# Binding around a tryptophan on a bacterial nucleotidyl transferase domain

A tryptophan on a helix, with a proline beside it and an arginine one turn away, marked this site on a bacterial polymerase nucleotidyl transferase domain-containing protein. The starting design was a two-helix minibinder of 67 residues.

Target sequence: MADKLLPYLRALVEQFHPEQVILFGSYAYGEPDEHSDVDLLVVKPVQESRLKDKIAIRAAWWPILLSGSPLSFDLLLANPKEHARRSLAGSAYYKEITEKGLRLV

Starting binder: NKEELKKLKEKLILLIGDIISGAAYIKEAAKKASKKEMKKVLKKAKKRIKIMRKLFKKKLRKLKKLQ

Modelled complex:
């Protein structure tokens, strides 16, 4: 798993310079299958909108998707101030991500 | 419900974004299609986009039923 994820993380870091990337969900603390998405929380300043920024990240991954064992991702974006606030006083969902998730960047 | 509808709309937009970016990648890569390895990559990309288009139509039909 880690070796398949590395090219995607490298591209993400090199092109978008996130402050943090946290793996959560089934790949971090569950039982993933072939239908499971890789859940990533990406902490970075939002450029235009979360949705447009997600599209840009996903677009950068096309060469990687086709060169090896493809992965499917579900992205959650937060700017650094929002992440700090929600880590301290956020929802149960957000606290699970920060408490059980694996910090990759 | 309202939250489920919002999530489905977001997934549809992301899927469209994936299809558009994939088509752009194929267009650029096709300029190099004379190489055997590049031809194999293009075949894989076209297959993925075909699957994504089918999935988009399925999700769009589901969205229309919820509205």
């Amino acid at each position: 798993m880690a070796d398949k994820l590395l090219p995607y993380l490298r591209a993400l870091v090199e092109q978008f310079h996130p402050e943090q990337v946290i793996l959560f969900g089934s790949y971090a603390y569950g039982e993933p299958d072939e239908h499971s998405d890789v859940d990533l929380l990406v902490v970075k300043p939002v450029q235009e909108s979360r949705l447009k920024d997600k599209i840009a990240i996903r677009a950068a991954w096309w060469p990687i998707l086709l060169s090896g064992s493809p992965l499917s991702f579900d992205l959650l974006l937060a700017n650094p101030k929002e992440h700090a606030r929600r880590s301290l006083a956020g929802s149960a969902y957000y606290k699970e991500i920060t408490e059980k998730g694996l910090r990759l960047v | 419900n309202k939250e489920e509808l919002k999530k489905l709309k977001e997934k549809l937009i992301l899927l469209i974004g994936d299809i558009i970016s994939g088509a752009a990648y194929i267009k650029e890569a096709a300029k190099k299609a004379s190489k055997k390895e590049m031809k194999k990559v293009l075949k894989k990309a076209k297959k993925r986009i075909k699957i994504m288009r089918k999935l988009f139509k399925k999700k769009l039909r589901k969205l229309k039923k919820l509205q």

All structures and outcomes here were computed, and none was confirmed by experiment.

The binder's first helix ran from target L51 and K54 past R58 to W62, P63 and L66, while its second helix covered W62 and L66. Each variant was built on and compared with the template, meaning the best design so far.

## The helical face around target R58 and W62

In I16T/D18A/S21G/A45V, binder D18 had formed a salt bridge with target R58 and a backbone hydrogen bond to W62. S21 had touched target A59 and hydrogen-bonded to W62, A45 had met target L66, and I16 had no steady partner. The variant was expected to be a much weaker binder and could not be placed reliably. The starting interface may have depended on those polar side chains.

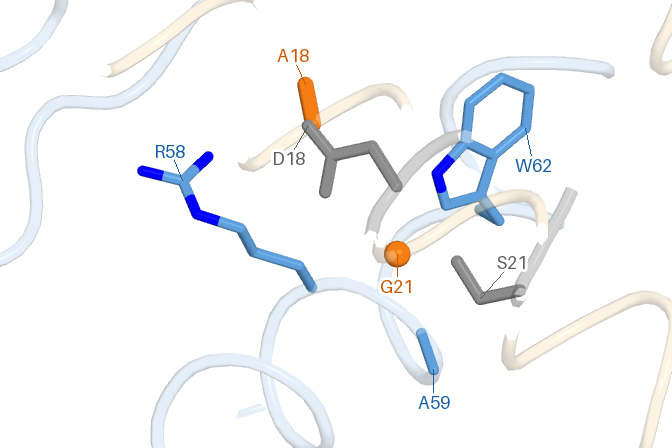
D18A/S21G near target R58, A59 and W62, with old side chains gray, new ones orange and target residues blue. Each close-up shows one of several predicted models, with close polar atoms joined by dashes; the discussion ignores those that don't recur across predictions.

D18W/S21W/K44Y replaced the same two polar residues, along with binder K44, which had grazed target L66. This too was expected to bind much more weakly, and no dependable pose emerged. Two tryptophans were plausibly too bulky to fit against the target helix.

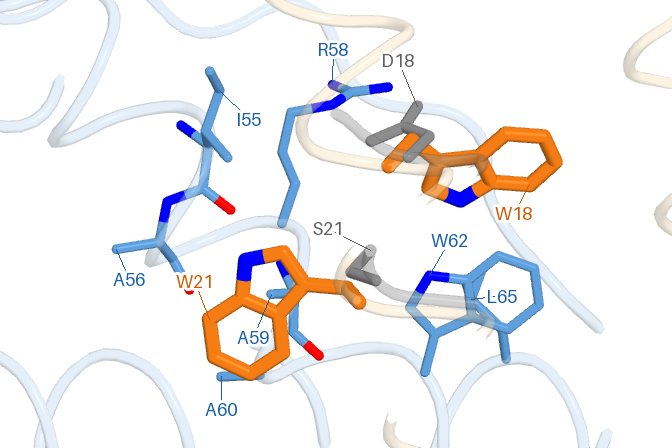
S21W/D18W laid onto the earlier design's pose, near target I55, R58, A59 and W62.

Before L14N/G17A/A23I, binder L14 had rested on target L51 and K54, G17 had brushed target I55, and A23 had made no lasting contact. The result was expected to be a stronger binder and became the template.

N14 hydrogen-bonded to target R58 and the backbone of L75, and lay against D74. A17 packed against target K54 and I55, while I23 stayed off the interface. Binder K7 gained target Y93 and K11 paired with target D74, as I13 left target L51. The asparagine's amide probably drew the helix toward the target strand, although no mutation was tested alone.

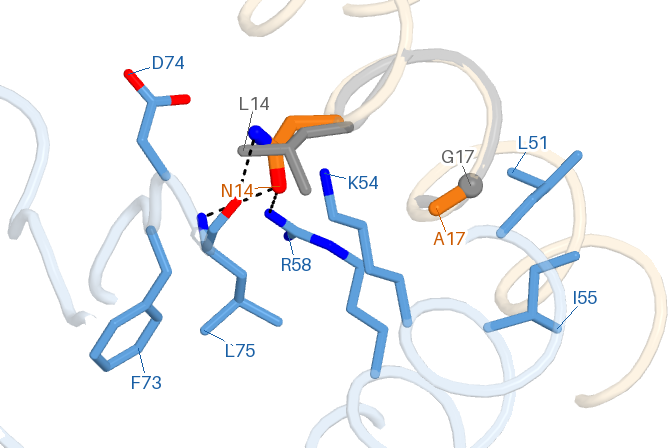
L14N/G17A near target K54, I55, R58, D74 and L75, with the old binder laid onto the new pose.

I13W/A17W/S21L enlarged three residues: I13 had touched target K54, A17 target K54 and I55, and S21 target I55, R58, A59 and W62. A weaker binder was expected. All three replacements found contacts and N14 added hydrogen bonds, but the salt bridges from binder E10 to target K54 and from binder K11 to target D74 disappeared. The extra bulk may have shifted the helix.

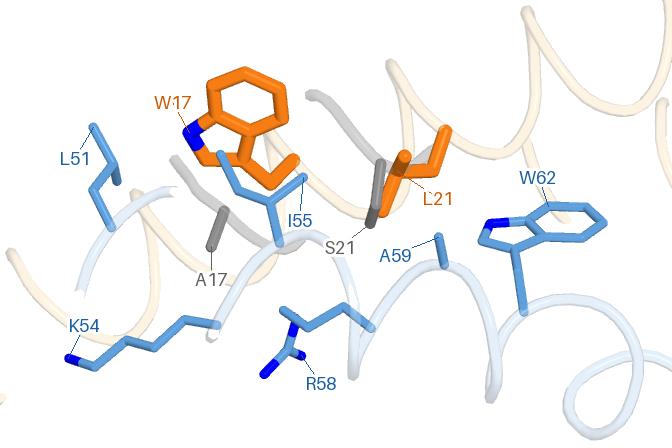
S21L/A17W beside target K54, I55, R58, A59 and W62.

In I20V/A45I/M52Y, the original residues had contacted target I55, target W62 and L66, and target W62, respectively. The variant was expected to bind more weakly. Each replacement kept the same partners, yet binder D18 lost its hydrogen bonds to target W62. Larger neighbors perhaps disturbed the fit around the tryptophan.

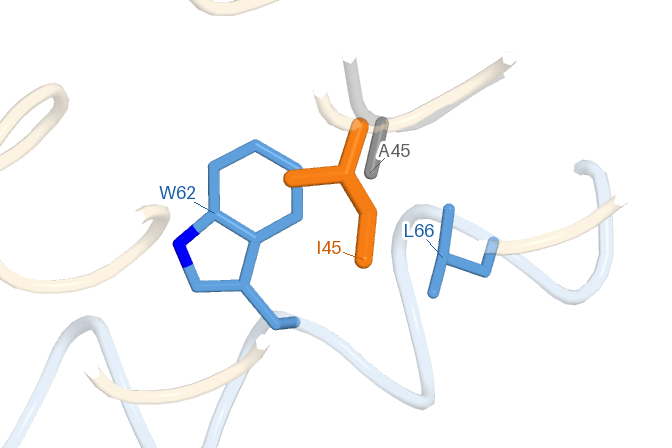
A45I beside target W62 and L66.

A17D/D18L/V41F altered A17, which had sat on target K54 and I55, D18, which had bonded to target R58 and W62, and V41, which had met target L66. The prediction was a weaker binder. D17 lay against target I55 and R58 without a salt bridge, L18 retained target W62, and F41 retained target L66. Binder E10 and K11 lost their pairings with target K54 and D74, possibly because a carboxylate suited the snug position 17 poorly.

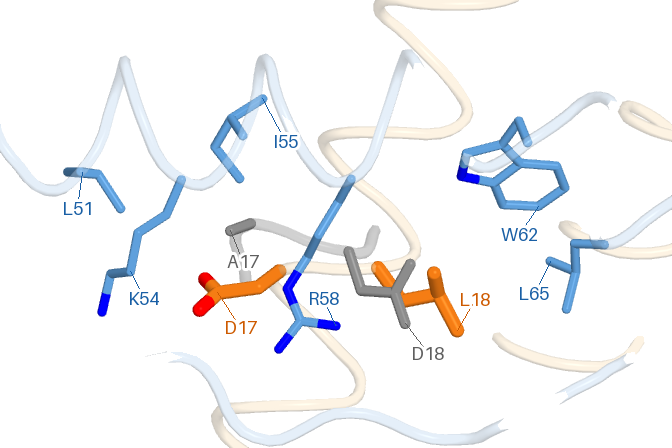
D18L/A17D among target K54, I55, R58 and W62.

## Between the target helix and the D74 strand

K11Q/N14L/A17G changed binder K11, previously paired with target D37 and D74. It also reverted N14, which had bonded to target R58 and L75, and A17, which had rested on target K54 and I55. This combination was expected to be a weaker binder. Q11 found no steady partner, G17 only skimmed target I55, and L14 returned to target L51 and K54. The contacts resembled the starting arrangement, suggesting that the polar residues had held the helix by the strand.

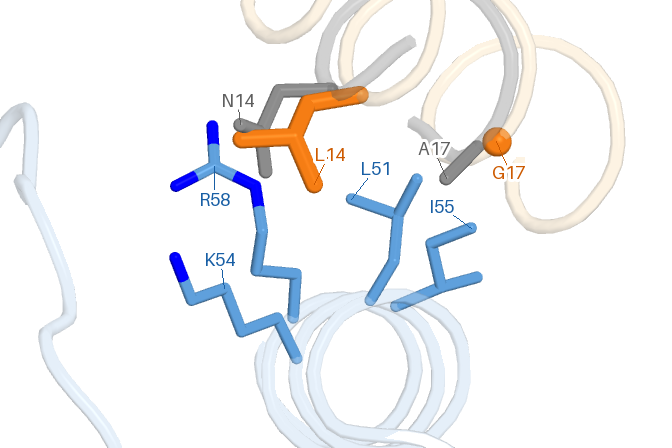
N14L/A17G near target L51, K54, I55 and R58, with the old binder laid onto the new pose.

A17G/K35P/K65A removed the methyl group facing target K54 and I55 and replaced two binder lysines outside the interface. A much weaker binder was expected. G17 scarcely reached target R58, and binder K7, E10 and K11 lost their links to target Y93, K54 and D74. Lost packing could have contributed, as could proline's tendency to disrupt a helix.

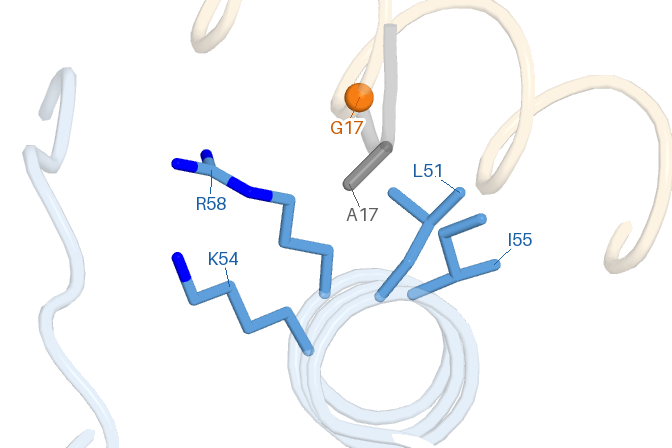
A17G beside target L51, K54, I55 and R58.

For E10H/V41A/K44L, binder E10 had formed a salt bridge with target K54 and touched L76, while V41 and K44 had covered target L66. Binding was expected to be weaker. H10 hydrogen-bonded to target D74 and stayed against L76, but A41 and L44 hardly reached target L66. The new bond apparently did not repay the lost charge pair and packing.

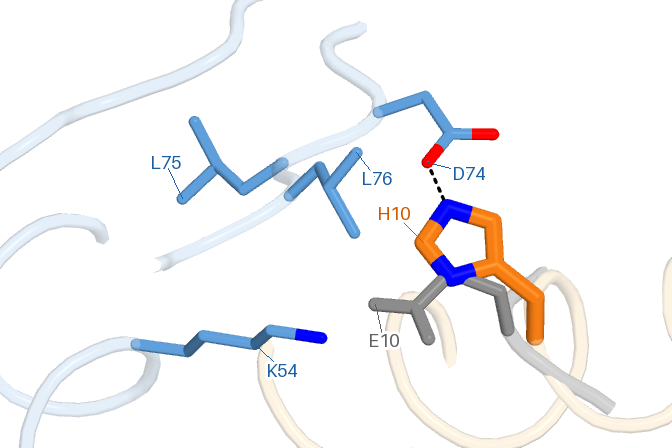
E10H near target K54, D74, L75 and L76.

## Across the site, from target W62 to Y93

In D18A/S21G/A45V/Q67L, binder D18 had bonded to target R58 and W62, and S21 had hydrogen-bonded to target W62 while touching I55, R58 and A59. A45 had contacted target W62 and L66, and Q67 had no regular partner. The variant was expected to be a stronger binder, and all four mutations entered the template.

A18 kept its packing with target R58 and its backbone bond to W62. G21 made only glancing contacts, V45 leaned on target W62, and L67 remained free. Binder N14 gained a hydrogen bond to target D74. Smaller residues at 18 and 21 may have let the helix settle better. Three of these mutations had fared badly alongside I16T in the starting design, so either I16T was costly or they needed the strand contacts acquired since.

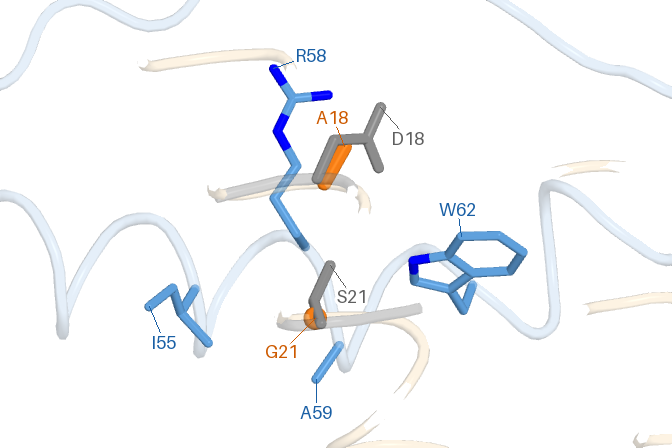
S21G/D18A facing target I55, R58, A59 and W62.

K7F/E10R/A17L/R48N replaced the binder's contacts with target Y93, with K54 and L76, with K54 and I55, and with W62, in that order. It was expected to bind more weakly. F7 had no steady partner, R10 paired with target D74, L17 moved to target R58, and N48 touched target W62 and L65. Binder K11 and N14 lost their bonds to the target strand, perhaps because R10 competed for D74 or the leucine displaced the helix.

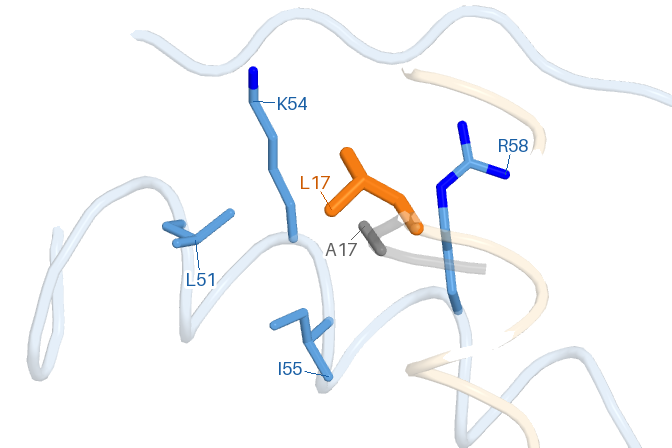
A17L near target L51, K54, I55 and R58.

Before K11Q/N14L/I26V/V45A, binder K11 had paired with target D37 and D74, and N14 had bonded to target R58, D74 and L75. V45 had touched target W62, whereas I26 had no stable contact. The expectation was a much weaker binder, with no trustworthy pose. Leucine's side chain cannot form hydrogen bonds and glutamine lacks lysine's charge, so loss of the strand attachment was a likely cause.

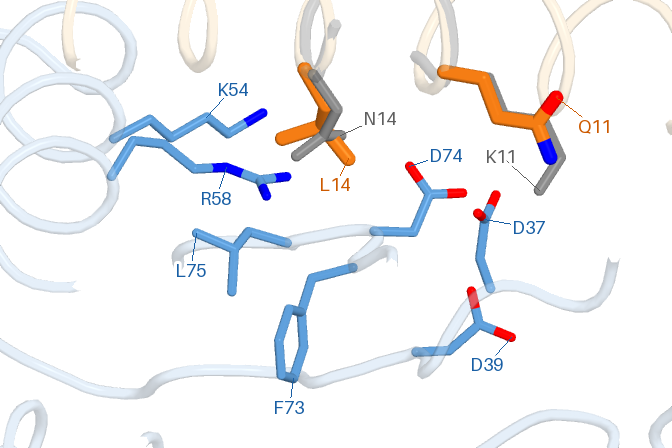
N14L/K11Q laid onto the earlier design's pose, near target D37, R58, D74 and L75.

N14Y/A24I/R48I exchanged the same strand-binding asparagine, together with A24, which had brushed target A59, and R48, which had lain against target W62. This variant was also expected to bind much more weakly, and its position on the target was uncertain. Tyrosine was probably too long to reproduce the asparagine's bonds, though either isoleucine could have added to the loss.

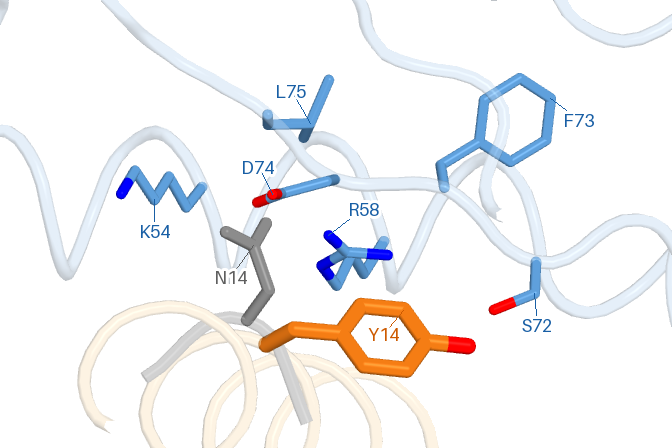
N14Y among target R58, F73, D74 and L75.

In E10F/G22W/Y25M, binder E10 had engaged target K54 and L76, G22 had grazed target W62, and Y25 had spanned target W62, P63 and L66. A much weaker binder was predicted, without a reliable placement. Loss of the salt bridge, crowding at position 22 and removal of the tyrosine ring were all plausible causes.

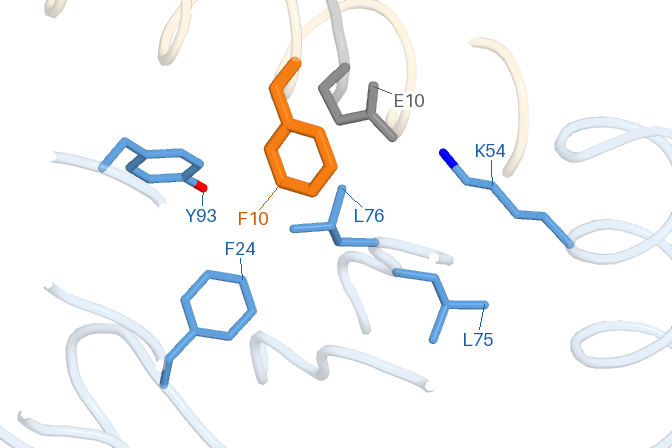
E10F near target K54, L75, L76 and Y93.

## Target A59 and the flanking charged residues

N1S/A24D/L42E involved little of the interface, since only A24 had reached the target, lightly at A59. The variant was expected to bind about as well as the template, which was retained. D24 skimmed target I55 and A59, S1 and E42 had no steady partners, and binder R48 gained target L65. These positions seemed peripheral enough to accept polar side chains.

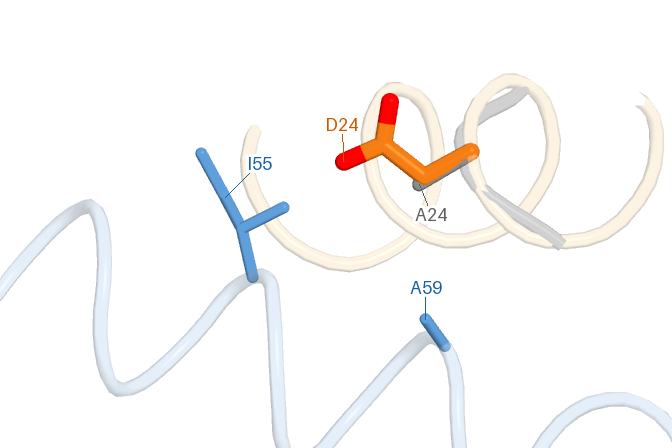
A24D beside target I55 and A59.

K11H/G21W/R48F changed the lysine paired with target D37 and D74, the glycine facing target I55, R58, A59 and W62, and the arginine on target W62. Much weaker binding was expected, and no convincing pose was found. Histidine, shorter and mostly neutral, was probably a poor substitute for lysine, and tryptophan at 21 may again have lacked room.

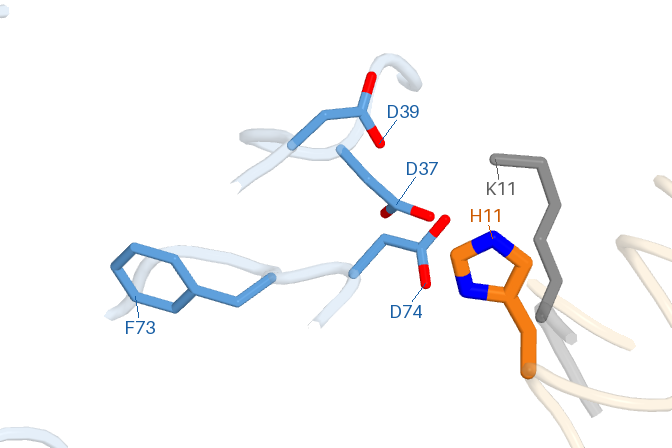
K11H near target D37, D39, F73 and D74.

In E3A/K11Q/N14L/A18D, binder E3 had just reached target Y93, K11 and N14 had held the region around target D74, and A18 had contacted target R58 and W62. The variant was expected to be a much weaker binder. A3 and Q11 made no lasting contacts, L14 lay on target L51 and R58, and D18 restored the salt bridge to target R58. That bridge apparently could not replace the strand contacts, and every variant carrying K11Q/N14L had fallen behind its template.

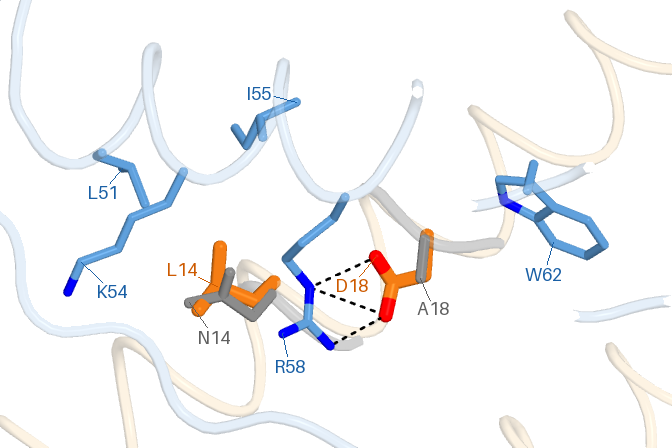
N14L/A18D near target L51, R58 and W62, with the old binder laid onto the new pose.

## The whole interface

The best design combined L14N/G17A/A23I with D18A/S21G/A45V/Q67L. It was expected to be a much stronger binder than the starting design, and its interface was modelled with confidence.

Final binder: NKEELKKLKEKLINLIAAIIGGIAYIKEAAKKASKKEMKKVLKKVKKRIKIMRKLFKKKLRKLKKLL

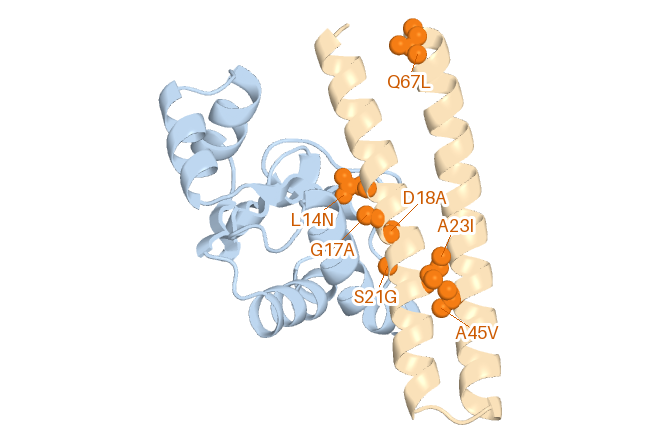
The final complex, with the target pale blue, the binder pale orange and side chains that differ from the start as orange spheres.

The predictions favored a binder that joined a polar attachment at the target strand to packing around target W62. Because mutations came in groups, the preference at each position remained an inference. At the polar end, binder N14 offered a short amide to target R58, D74 and the L75 backbone. K11 supplied a positive charge for target D37 and D74, E10 a negative charge for target K54, and K7 a long side chain against target Y93.

In the middle, the predictions favored small binder residues, with alanine at 17 and, once the strand was engaged, alanine at 18 and glycine at 21. Binder I20 added nonpolar contact with target I55. Target W62 was surrounded by the ring of binder Y25, which also covered target P63 and L66, and by the side chains of binder V45, R48, I49 and M52.

The changes to avoid, on these predictions, were leucine or tyrosine at binder position 14, loss of the original charges at 10 and 11, glycine or aspartate at 17, and bulky side chains at 17 or 21.